# Reading an antibody interface with a bacterial SelT/SelW/SelH family protein

The starting design is an antibody Fv, modelled against a bacterial SelT/SelW/SelH family protein.

Target: MAARAAEDLFTEFKSGIESMKLIAAGGGRFEVVVDGNLIYSKAETGRHAEEGELVRLVAEATGMVPKSMEAVA

Starting Fv: VH: EVQLVESGAEVKKPGSSVKVSCMASGGTFRRSTISWVRQAPGQGLEWMGGIIRARGTANYAQKFQGRVTITADASTSTVYMELSSLRSEDTAVYYCARAMVLIRGSRIHYGLDVWGQGTTVTVSS VL: QSALTQPASLSGSPGQSITISCSGSSSDVGGGYGVSWYQQHPGKAPKLIIYDVSKRPSGVSDRLSGSKSGTTASLTISGLQAEDEADYYCSSHAGPLNIVFGGGTKLTVL

Computed backbone of the complex, before any changes:
Amino acid sequence: MAARAAEDLFTEFKSGIESMKLIAAGGGRFEVVVDGNLIYSKAETGRHAEEGELVRLVAEATGMVPKSMEAVA
Amino acid sequence: EVQLVESGAEVKKPGSSVKVSCMASGGTFRRSTISWVRQAPGQGLEWMGGIIRARGTANYAQKFQGRVTITADASTSTVYMELSSLRSEDTAVYYCARAMVLIRGSRIHYGLDVWGQGTTVTVSS
Amino acid sequence: QSALTQPASLSGSPGQSITISCSGSSSDVGGGYGVSWYQQHPGKAPKLIIYDVSKRPSGVSDRLSGSKSGTTASLTISGLQAEDEADYYCSSHAGPLNIVFGGGTKLTVL
């Protein structure tokens, strides 16, 4: 779970991310912090992150455009 | 607090080029998407183009294709807009603006949430 | 080639509500792209007041609201005040990183 989240975020943002903290602790805790911002907390949503959700949340929090969405129409 | 500071006013002759800079202070500006918008005296806002700074990808409005180049310095928080083959109708205030990113399905839409103070470019003989 | 159409001017009296329209194509205004609104006072840079059709940035008064129906987006200003006298622009997208502005509306508060 944490490894997939890290892979997805680095695939889409690469060097654009300055820091990432993934907390996967006992009691089913899962939190994602990017550049010091809390991006996702399982305790707050009560569920696992959905496909593409973490990428969207990082993009909206940082103003970065995901690599997969940079295509010119 | 992100702030955008543009280079000073320019007076240019027809046929020349102008290069306006946009420097950010604060925040994570170096990875943000930057747009350039101009406004001729007494006229409305006109989008010229934009750049995704992290990847150096630029896109331009059709009207300006071939005349405008938008670049970013990889080592600084500075974006440049160069407009060539200047004409009197290019007399305008040129703004840079940071775009906030909103993802809706497979699409991105942008709101320009931080603006520079504007750079006046006057083209006259 | 999308064109966003706004009335050139509108006026209202203090305390009234006014609505500024922004009409576009079904692919952009009526589609999946959001609409943004900007307020510009004389000699100043534009300020984002509405994004994603109806959302307000932090610090923007709740007297300002946005909506859309079909291919028309609307900005409503309730309880008009003198400081609302400004130019207003809508914007939408013609594609990724390809922004289109409306022609602008001059709002006068009498």

Residues are numbered sequentially along each chain, and binder residues are marked VH or VL. All structures and binding changes here are computed, not measured in the lab.

VH makes most of the contact. In CDR-H1, VH Arg30 and Arg31 form salt bridges with target Glu18, and VH Arg31 also reaches target Asp35. CDR-H2 meets target Val65, Lys67 and Glu70, while CDR-H3 lies across the stretch from target Arg56 to Met69. VL Pro96 rests on target Ala73.

Each round mutates the incumbent, the best design so far, and is judged against it.

## Round 1: VH S32L and I103W

VH Ser32 grazes target Thr62 and Gly63. VH Ile103 packs against target Arg56, Pro66 and Met69, with a backbone hydrogen bond to Glu60. Could S32L with I103W give the binder a tighter hold?

Prediction: No, a looser hold. No reliable pose emerges. Both side chains grow, so crowding is plausible, but either could be responsible.

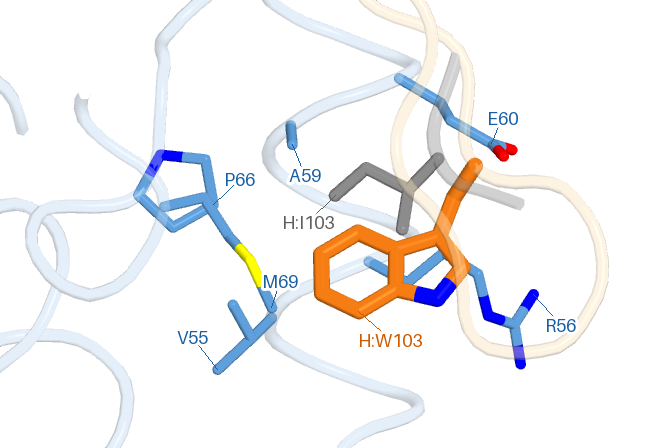
VH I103W near target Arg56, Glu60, Pro66 and Met69, with the old side chain gray, the new one orange and target residues blue. In every panel, a dashed line is a polar contact in that particular model; only those that persist from model to model count as bonds in the text.

## Round 2: VH T33Y and I108V

VH Thr33 brushes target Gly63 and Val65, and VH Ile108 rests on target Met69. What is the verdict on T33Y with I108V: tighter, looser or the same?

Prediction: Looser. The binder's placement becomes uncertain. Tyrosine may be too bulky, or valine too short to cover the methionine.

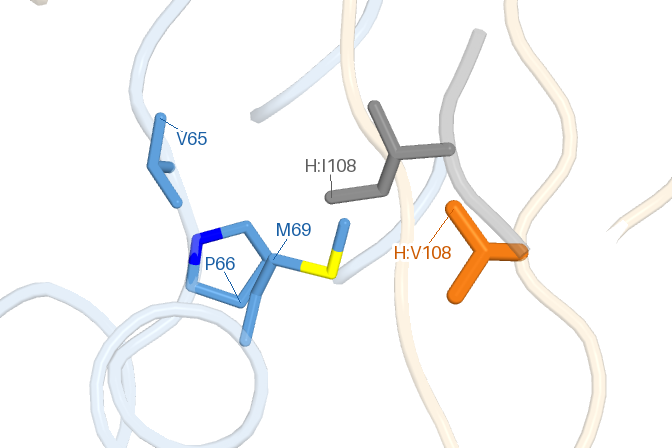
VH I108V beside target Val65, Pro66 and Met69.

## Round 3: VH T33D

VH Thr33 lies at the edge of target Gly63 and Val65. What does T33D alone do to the strength of the complex?

Prediction: It weakens it. No dependable pose results. These neighbors offer a carboxylate no charged partner, so the site may prefer something small and neutral.

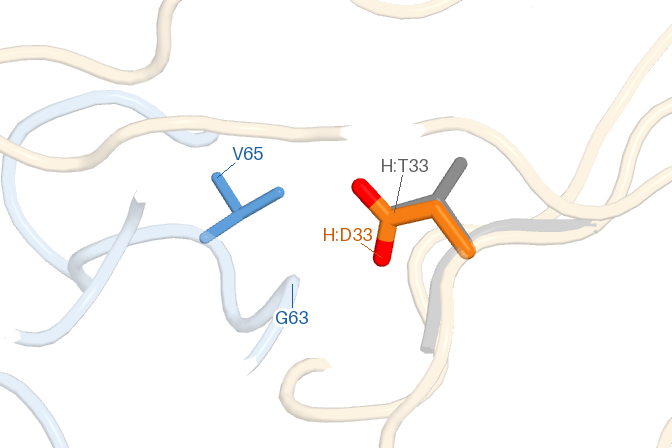
VH T33D laid onto the incumbent's pose, near target Gly63 and Val65.

## Round 4: VH Y110Q

VH Tyr110, in CDR-H3, only just reaches target Val65. Could Y110Q tighten the hold?

Prediction: No, a much looser hold. The complex has no convincing pose. So faint a contact does not explain the loss; perhaps the ring supports the loop's shape.

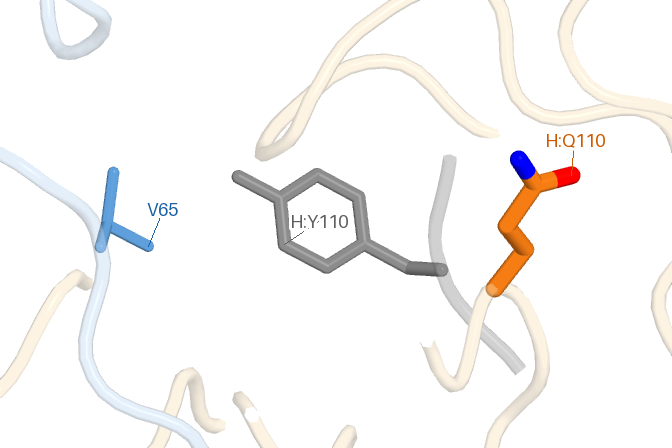
VH Y110Q laid onto the incumbent's pose, near target Val65.

## Round 5: VH V101T

VH Val101, also in CDR-H3, packs against target Gly63. Is binding with V101T tighter, looser or the same?

Prediction: Much looser. The pose is no longer well defined. Threonine keeps valine's shape but swaps a methyl for a hydroxyl, which probably gives up water here without finding a partner.

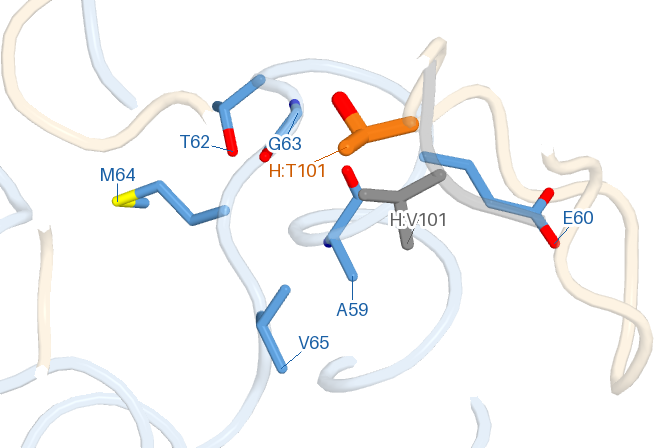
VH V101T laid onto the incumbent's pose, near target Ala59, Gly63 and Val65.

## Round 6: VH L102T and VL G32S

VH Leu102 skims target Glu60, while VL Gly32 has no lasting target contact. What do VH L102T and VL G32S do to the complex's strength?

Prediction: Nothing notable. VH Thr102 still skims target Glu60, VL Ser32 makes no stable contact, and VL Pro96 leaves target Ala73. These contacts seem peripheral, and the incumbent stays.

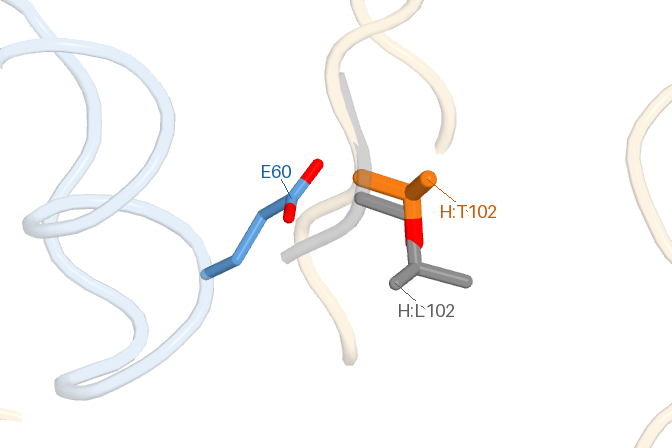
VH L102T beside target Glu60.

## Round 7: VH R55D and Y110P

VH Arg55 hydrogen-bonds to the backbone of target Glu12, packs against Lys67 and Glu70, and forms a salt bridge with Glu70. VH Tyr110 grazes target Val65. Could R55D with Y110P improve the grip?

Prediction: No, a looser grip. No trustworthy pose remains. Aspartate may repel the glutamates, and proline may distort CDR-H3.

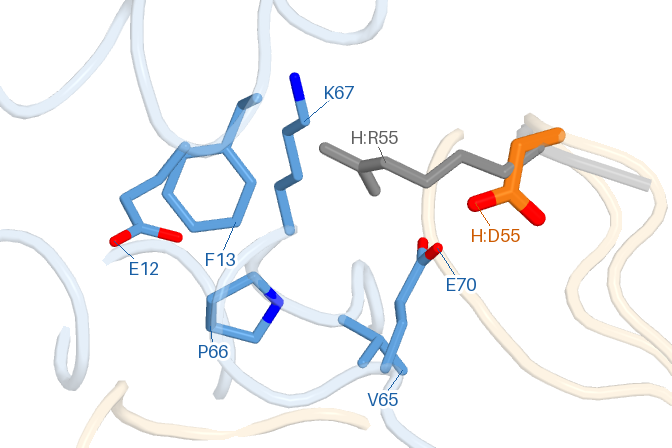
VH R55D laid onto the incumbent's pose, near target Glu12, Lys67 and Glu70.

## Round 8: VH S32N

VH Ser32 makes only glancing contact with target Thr62 and Gly63. What is the verdict on S32N: tighter, looser or the same?

Prediction: Tighter. VH Asn32 hydrogen-bonds to the backbone of target Thr62, and VH Leu102 now packs against target Glu60. The amide probably supplies both the reach serine lacks and the polarity leucine lacks. This design becomes the incumbent.

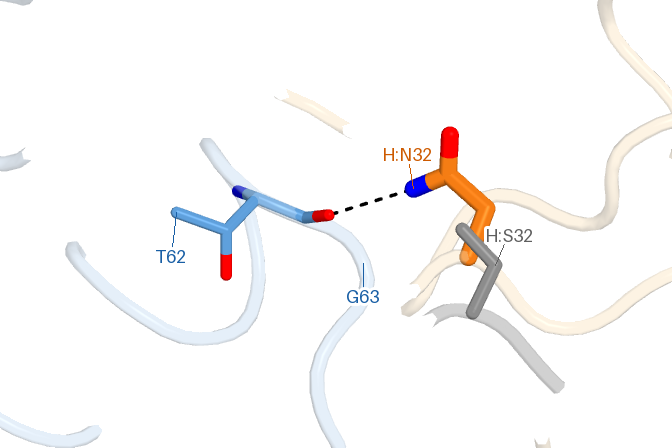
VH S32N beside target Thr62 and Gly63.

## Round 9: VH V101M and I103D

VH Val101 now sits against target Ala59 and Gly63. VH Ile103 retains its contacts with target Arg56, Glu60, Pro66 and Met69. How do V101M and I103D affect the complex's strength?

Prediction: They weaken it greatly. No clear pose survives. Methionine may overfill its space, while aspartate puts charge against a largely nonpolar patch.

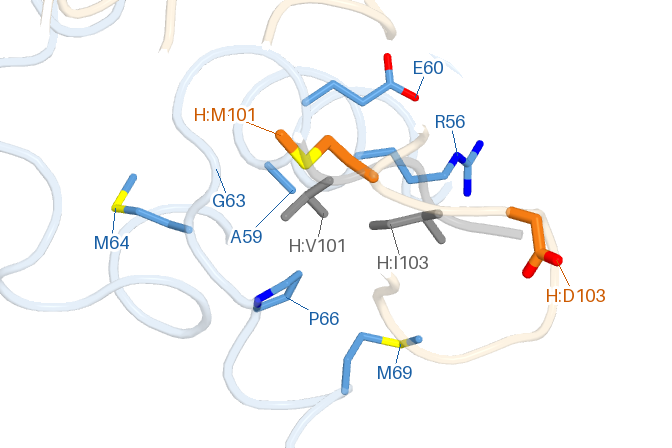
VH I103D and V101M near target Arg56, Ala59, Gly63, Pro66 and Met69.

## Round 10: VH R31I and I108K

In the incumbent, VH Arg31 lies against target Gly16 and Met64, and VH Ile108 against target Met69. Could R31I with I108K give a tighter hold?

Prediction: No, a far looser hold. The docking becomes unreliable. Removing positive charge near the target's acidic residues could hurt, as could adding it beside a methionine.

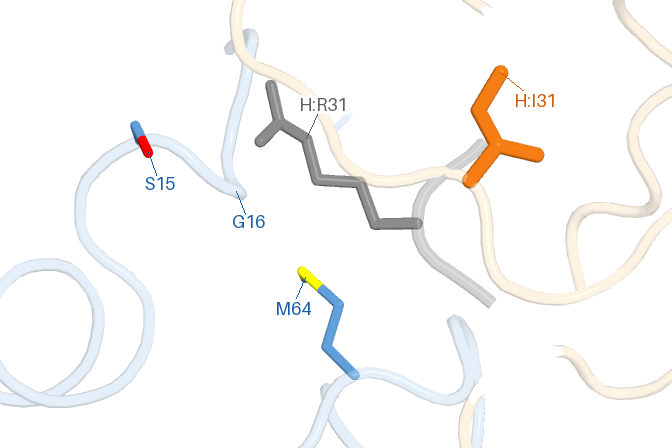
VH R31I near target Ser15, Gly16 and Met64.

## Round 11: VH A54L and R55W

VH Ala54 has no consistent target contact, and VH Arg55 now packs only against target Glu70. Is binding with A54L and R55W tighter, looser or the same?

Prediction: Much tighter. VH Leu54 reaches target Met64. VH Trp55 packs against target Glu12, Phe13, Lys14, Lys67 and Glu70 and hydrogen-bonds to the Val65 backbone. VH Thr57 gains a hydrogen bond to target Glu70. Together the mutations appear to fill underused space, and both are carried forward.

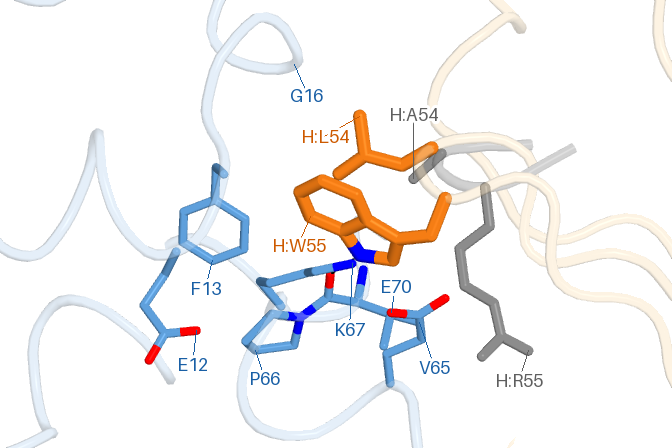
VH R55W and A54L near target Glu12, Phe13, Val65, Lys67 and Glu70.

## Round 12: VH N32S and W55D

VH Asn32 bonds to the backbone of target Thr62, and VH Trp55 bridges target Phe13, Val65 and their neighbors. What do N32S and W55D do to the complex's strength?

Prediction: They weaken it sharply. VH Ser32 merely brushes target Thr62 and Gly63, and VH Asp55 finds no lasting partner. VH Leu54 and Thr57 lose their contacts too. Both mutations remove a hydrogen bond, so both may contribute.

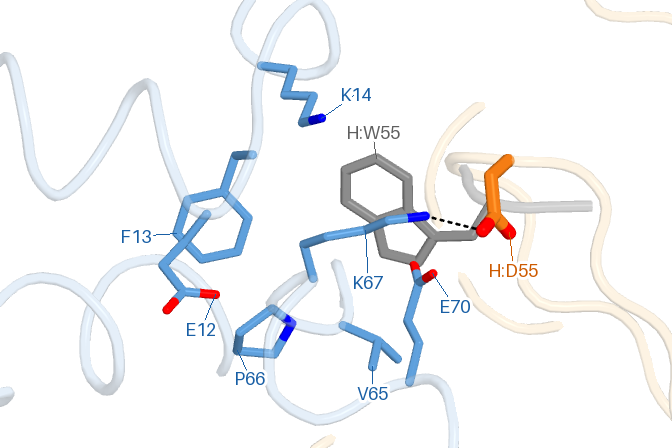
VH W55D near target Glu12, Phe13, Lys14, Lys67 and Glu70.

## Round 13: VH L54A and V101Y

VH Leu54 covers target Met64, and VH Val101 meets target Ala59 and Gly63. Could L54A with V101Y tighten the hold?

Prediction: No, a much looser hold. No credible pose is found. Alanine likely leaves a gap, and tyrosine may not fit where valine does; this round cannot separate the two.

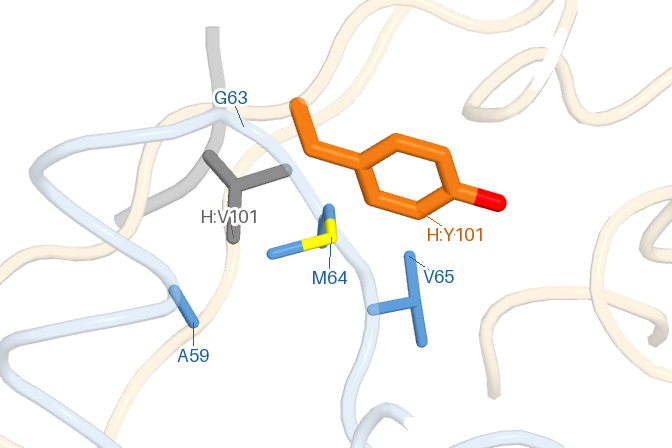
VH V101Y near target Ala59, Gly63, Met64 and Val65.

## Round 14: VH W55M

VH Trp55 packs against target Glu12, Phe13, Lys14, Lys67 and Glu70 and bonds to the Val65 backbone. What is the verdict on W55M: tighter, looser or the same?

Prediction: Much looser. The pose becomes doubtful. Hydrophobicity alone seems insufficient, since methionine lacks both the indole's broad face and its hydrogen-bond donor.

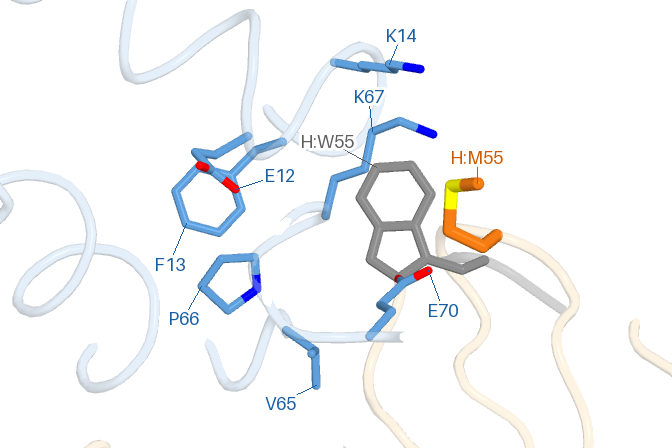
VH W55M near target Phe13, Lys14, Val65, Lys67 and Glu70.

## Round 15: VH F29I and R31K

VH Phe29 has no stable target contact. VH Arg31 now bonds to the backbone of target Gly16, pairs with Asp35 and packs against Met64. How do F29I and R31K affect the complex's strength?

Prediction: They strengthen it. VH Lys31 keeps those contacts, adds packing against target Gly16 and Glu18, and forms a salt bridge with Glu18. Lysine may fit better between the two acids, though VH Ile29, still without target contact, could help by reshaping the loop. Both join the incumbent.

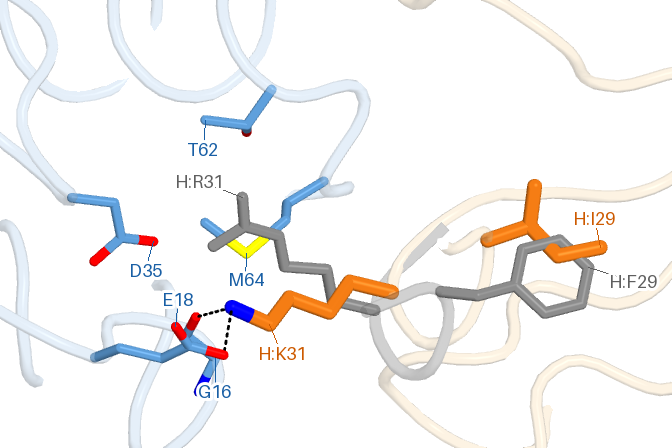
VH R31K and F29I near target Gly16, Glu18, Asp35 and Met64.

## Round 16: VH L54A

VH Leu54 rests on target Met64. Could L54A alone give a tighter hold?

Prediction: No, a far looser hold. VH Ala54 makes no lasting contact. Although VH Trp55 gains target Pro66, VH Lys31 loses its Gly16 hydrogen bond and its Glu18 contacts. Leucine therefore matters in its own right, probably by covering the methionine and steadying neighboring interactions.

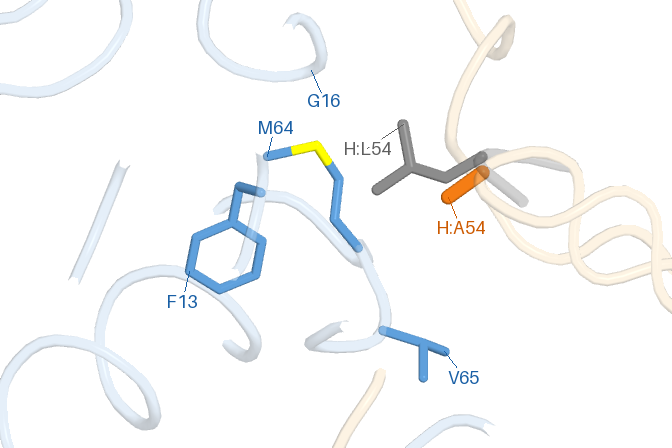
VH L54A near target Phe13, Gly16, Met64 and Val65.

## Round 17: VH I52V and I108Q

VH Ile52 packs against target Val65 and Glu70, and VH Ile108 against target Val65 and Met69. Is binding with I52V and I108Q tighter, looser or the same?

Prediction: Looser. VH Val52 keeps only target Val65, and VH Gln108 only target Met69. VH Thr57 picks up packing on target Glu70, and VL Pro96 shifts from target Val72 to Val65. These adjustments apparently cannot replace the isoleucines' nonpolar coverage.

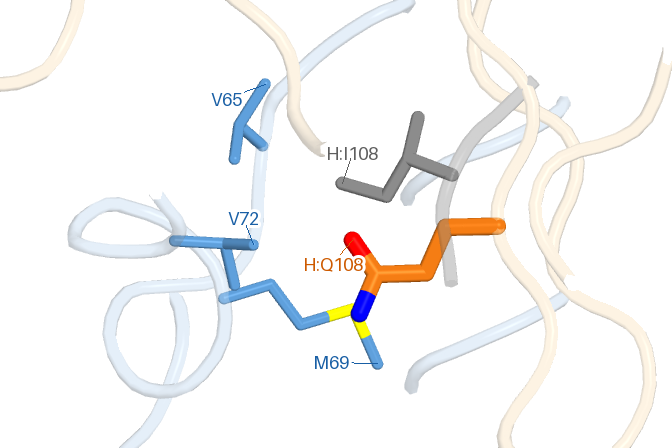
VH I108Q near target Val65, Met69 and Val72.

## Round 18: VH L54Y and W55V

VH Leu54 contacts target Met64. VH Trp55 lies against target Phe13, Lys14, Lys67 and Glu70 and bonds to the Val65 backbone. What do L54Y and W55V do to the complex's strength?

Prediction: They weaken it greatly. VH Tyr54 leaves target Met64, bonding to the Phe13 backbone and packing against Gly16. VH Val55 scarcely reaches target Glu70. A ring one position over does not seem to replace the tryptophan.

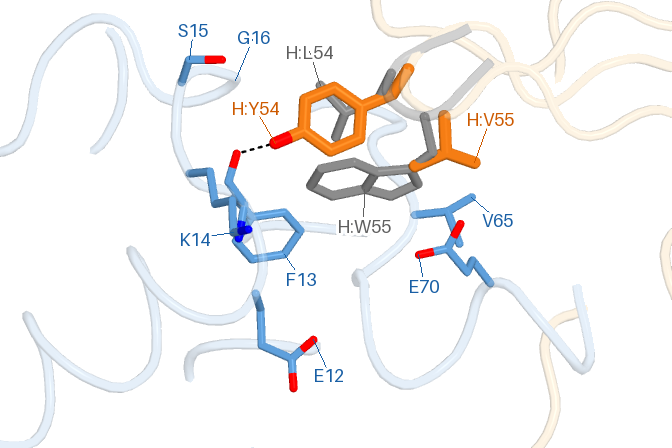
VH W55V and L54Y near target Phe13, Lys14, Gly16 and Glu70.

## What this target wants

The best design comes from round 15 and carries VH F29I, R31K, S32N, A54L and R55W. It is predicted to bind much more tightly than the start, with a confidently modelled interface.

Final Fv: VH: EVQLVESGAEVKKPGSSVKVSCMASGGTIRKNTISWVRQAPGQGLEWMGGIIRLWGTANYAQKFQGRVTITADASTSTVYMELSSLRSEDTAVYYCARAMVLIRGSRIHYGLDVWGQGTTVTVSS VL: QSALTQPASLSGSPGQSITISCSGSSSDVGGGYGVSWYQQHPGKAPKLIIYDVSKRPSGVSDRLSGSKSGTTASLTISGLQAEDEADYYCSSHAGPLNIVFGGGTKLTVL

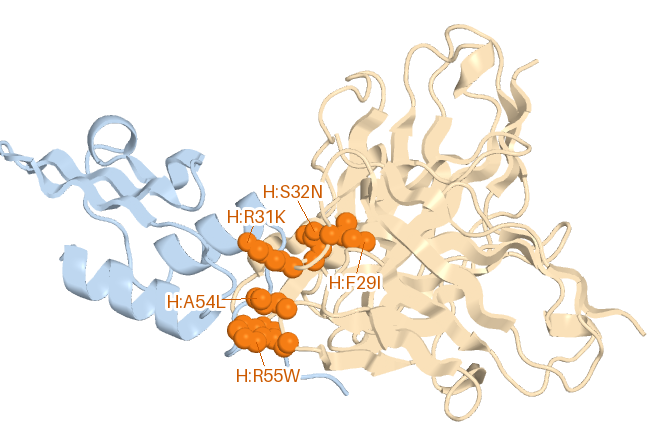
The final complex, with the target pale blue, the binder pale orange and side chains that differ from the start as orange spheres.

In CDR-H1, the predictions favor positive charge facing target Glu18 and Asp35, supplied by VH Arg30 and Lys31, and an amide at VH position 32 to reach the backbone of target Thr62. In CDR-H2, they favor VH Leu54 on target Met64 and VH Trp55 between the target's Phe13 and Val65 loops.

They also favor a nonpolar core: VH Val101 against target Gly63, VH Ile103 against target Pro66 and Met69, and VH Ile52, Ile108 and Tyr110 around target Val65. The isoleucines are changed only in paired mutations, so their individual importance is less certain.

The predictions argue against shrinking VH Leu54 or Trp55, placing acid at VH position 33 or 55, and replacing VH Val101 or Tyr110 with polar side chains like threonine and glutamine.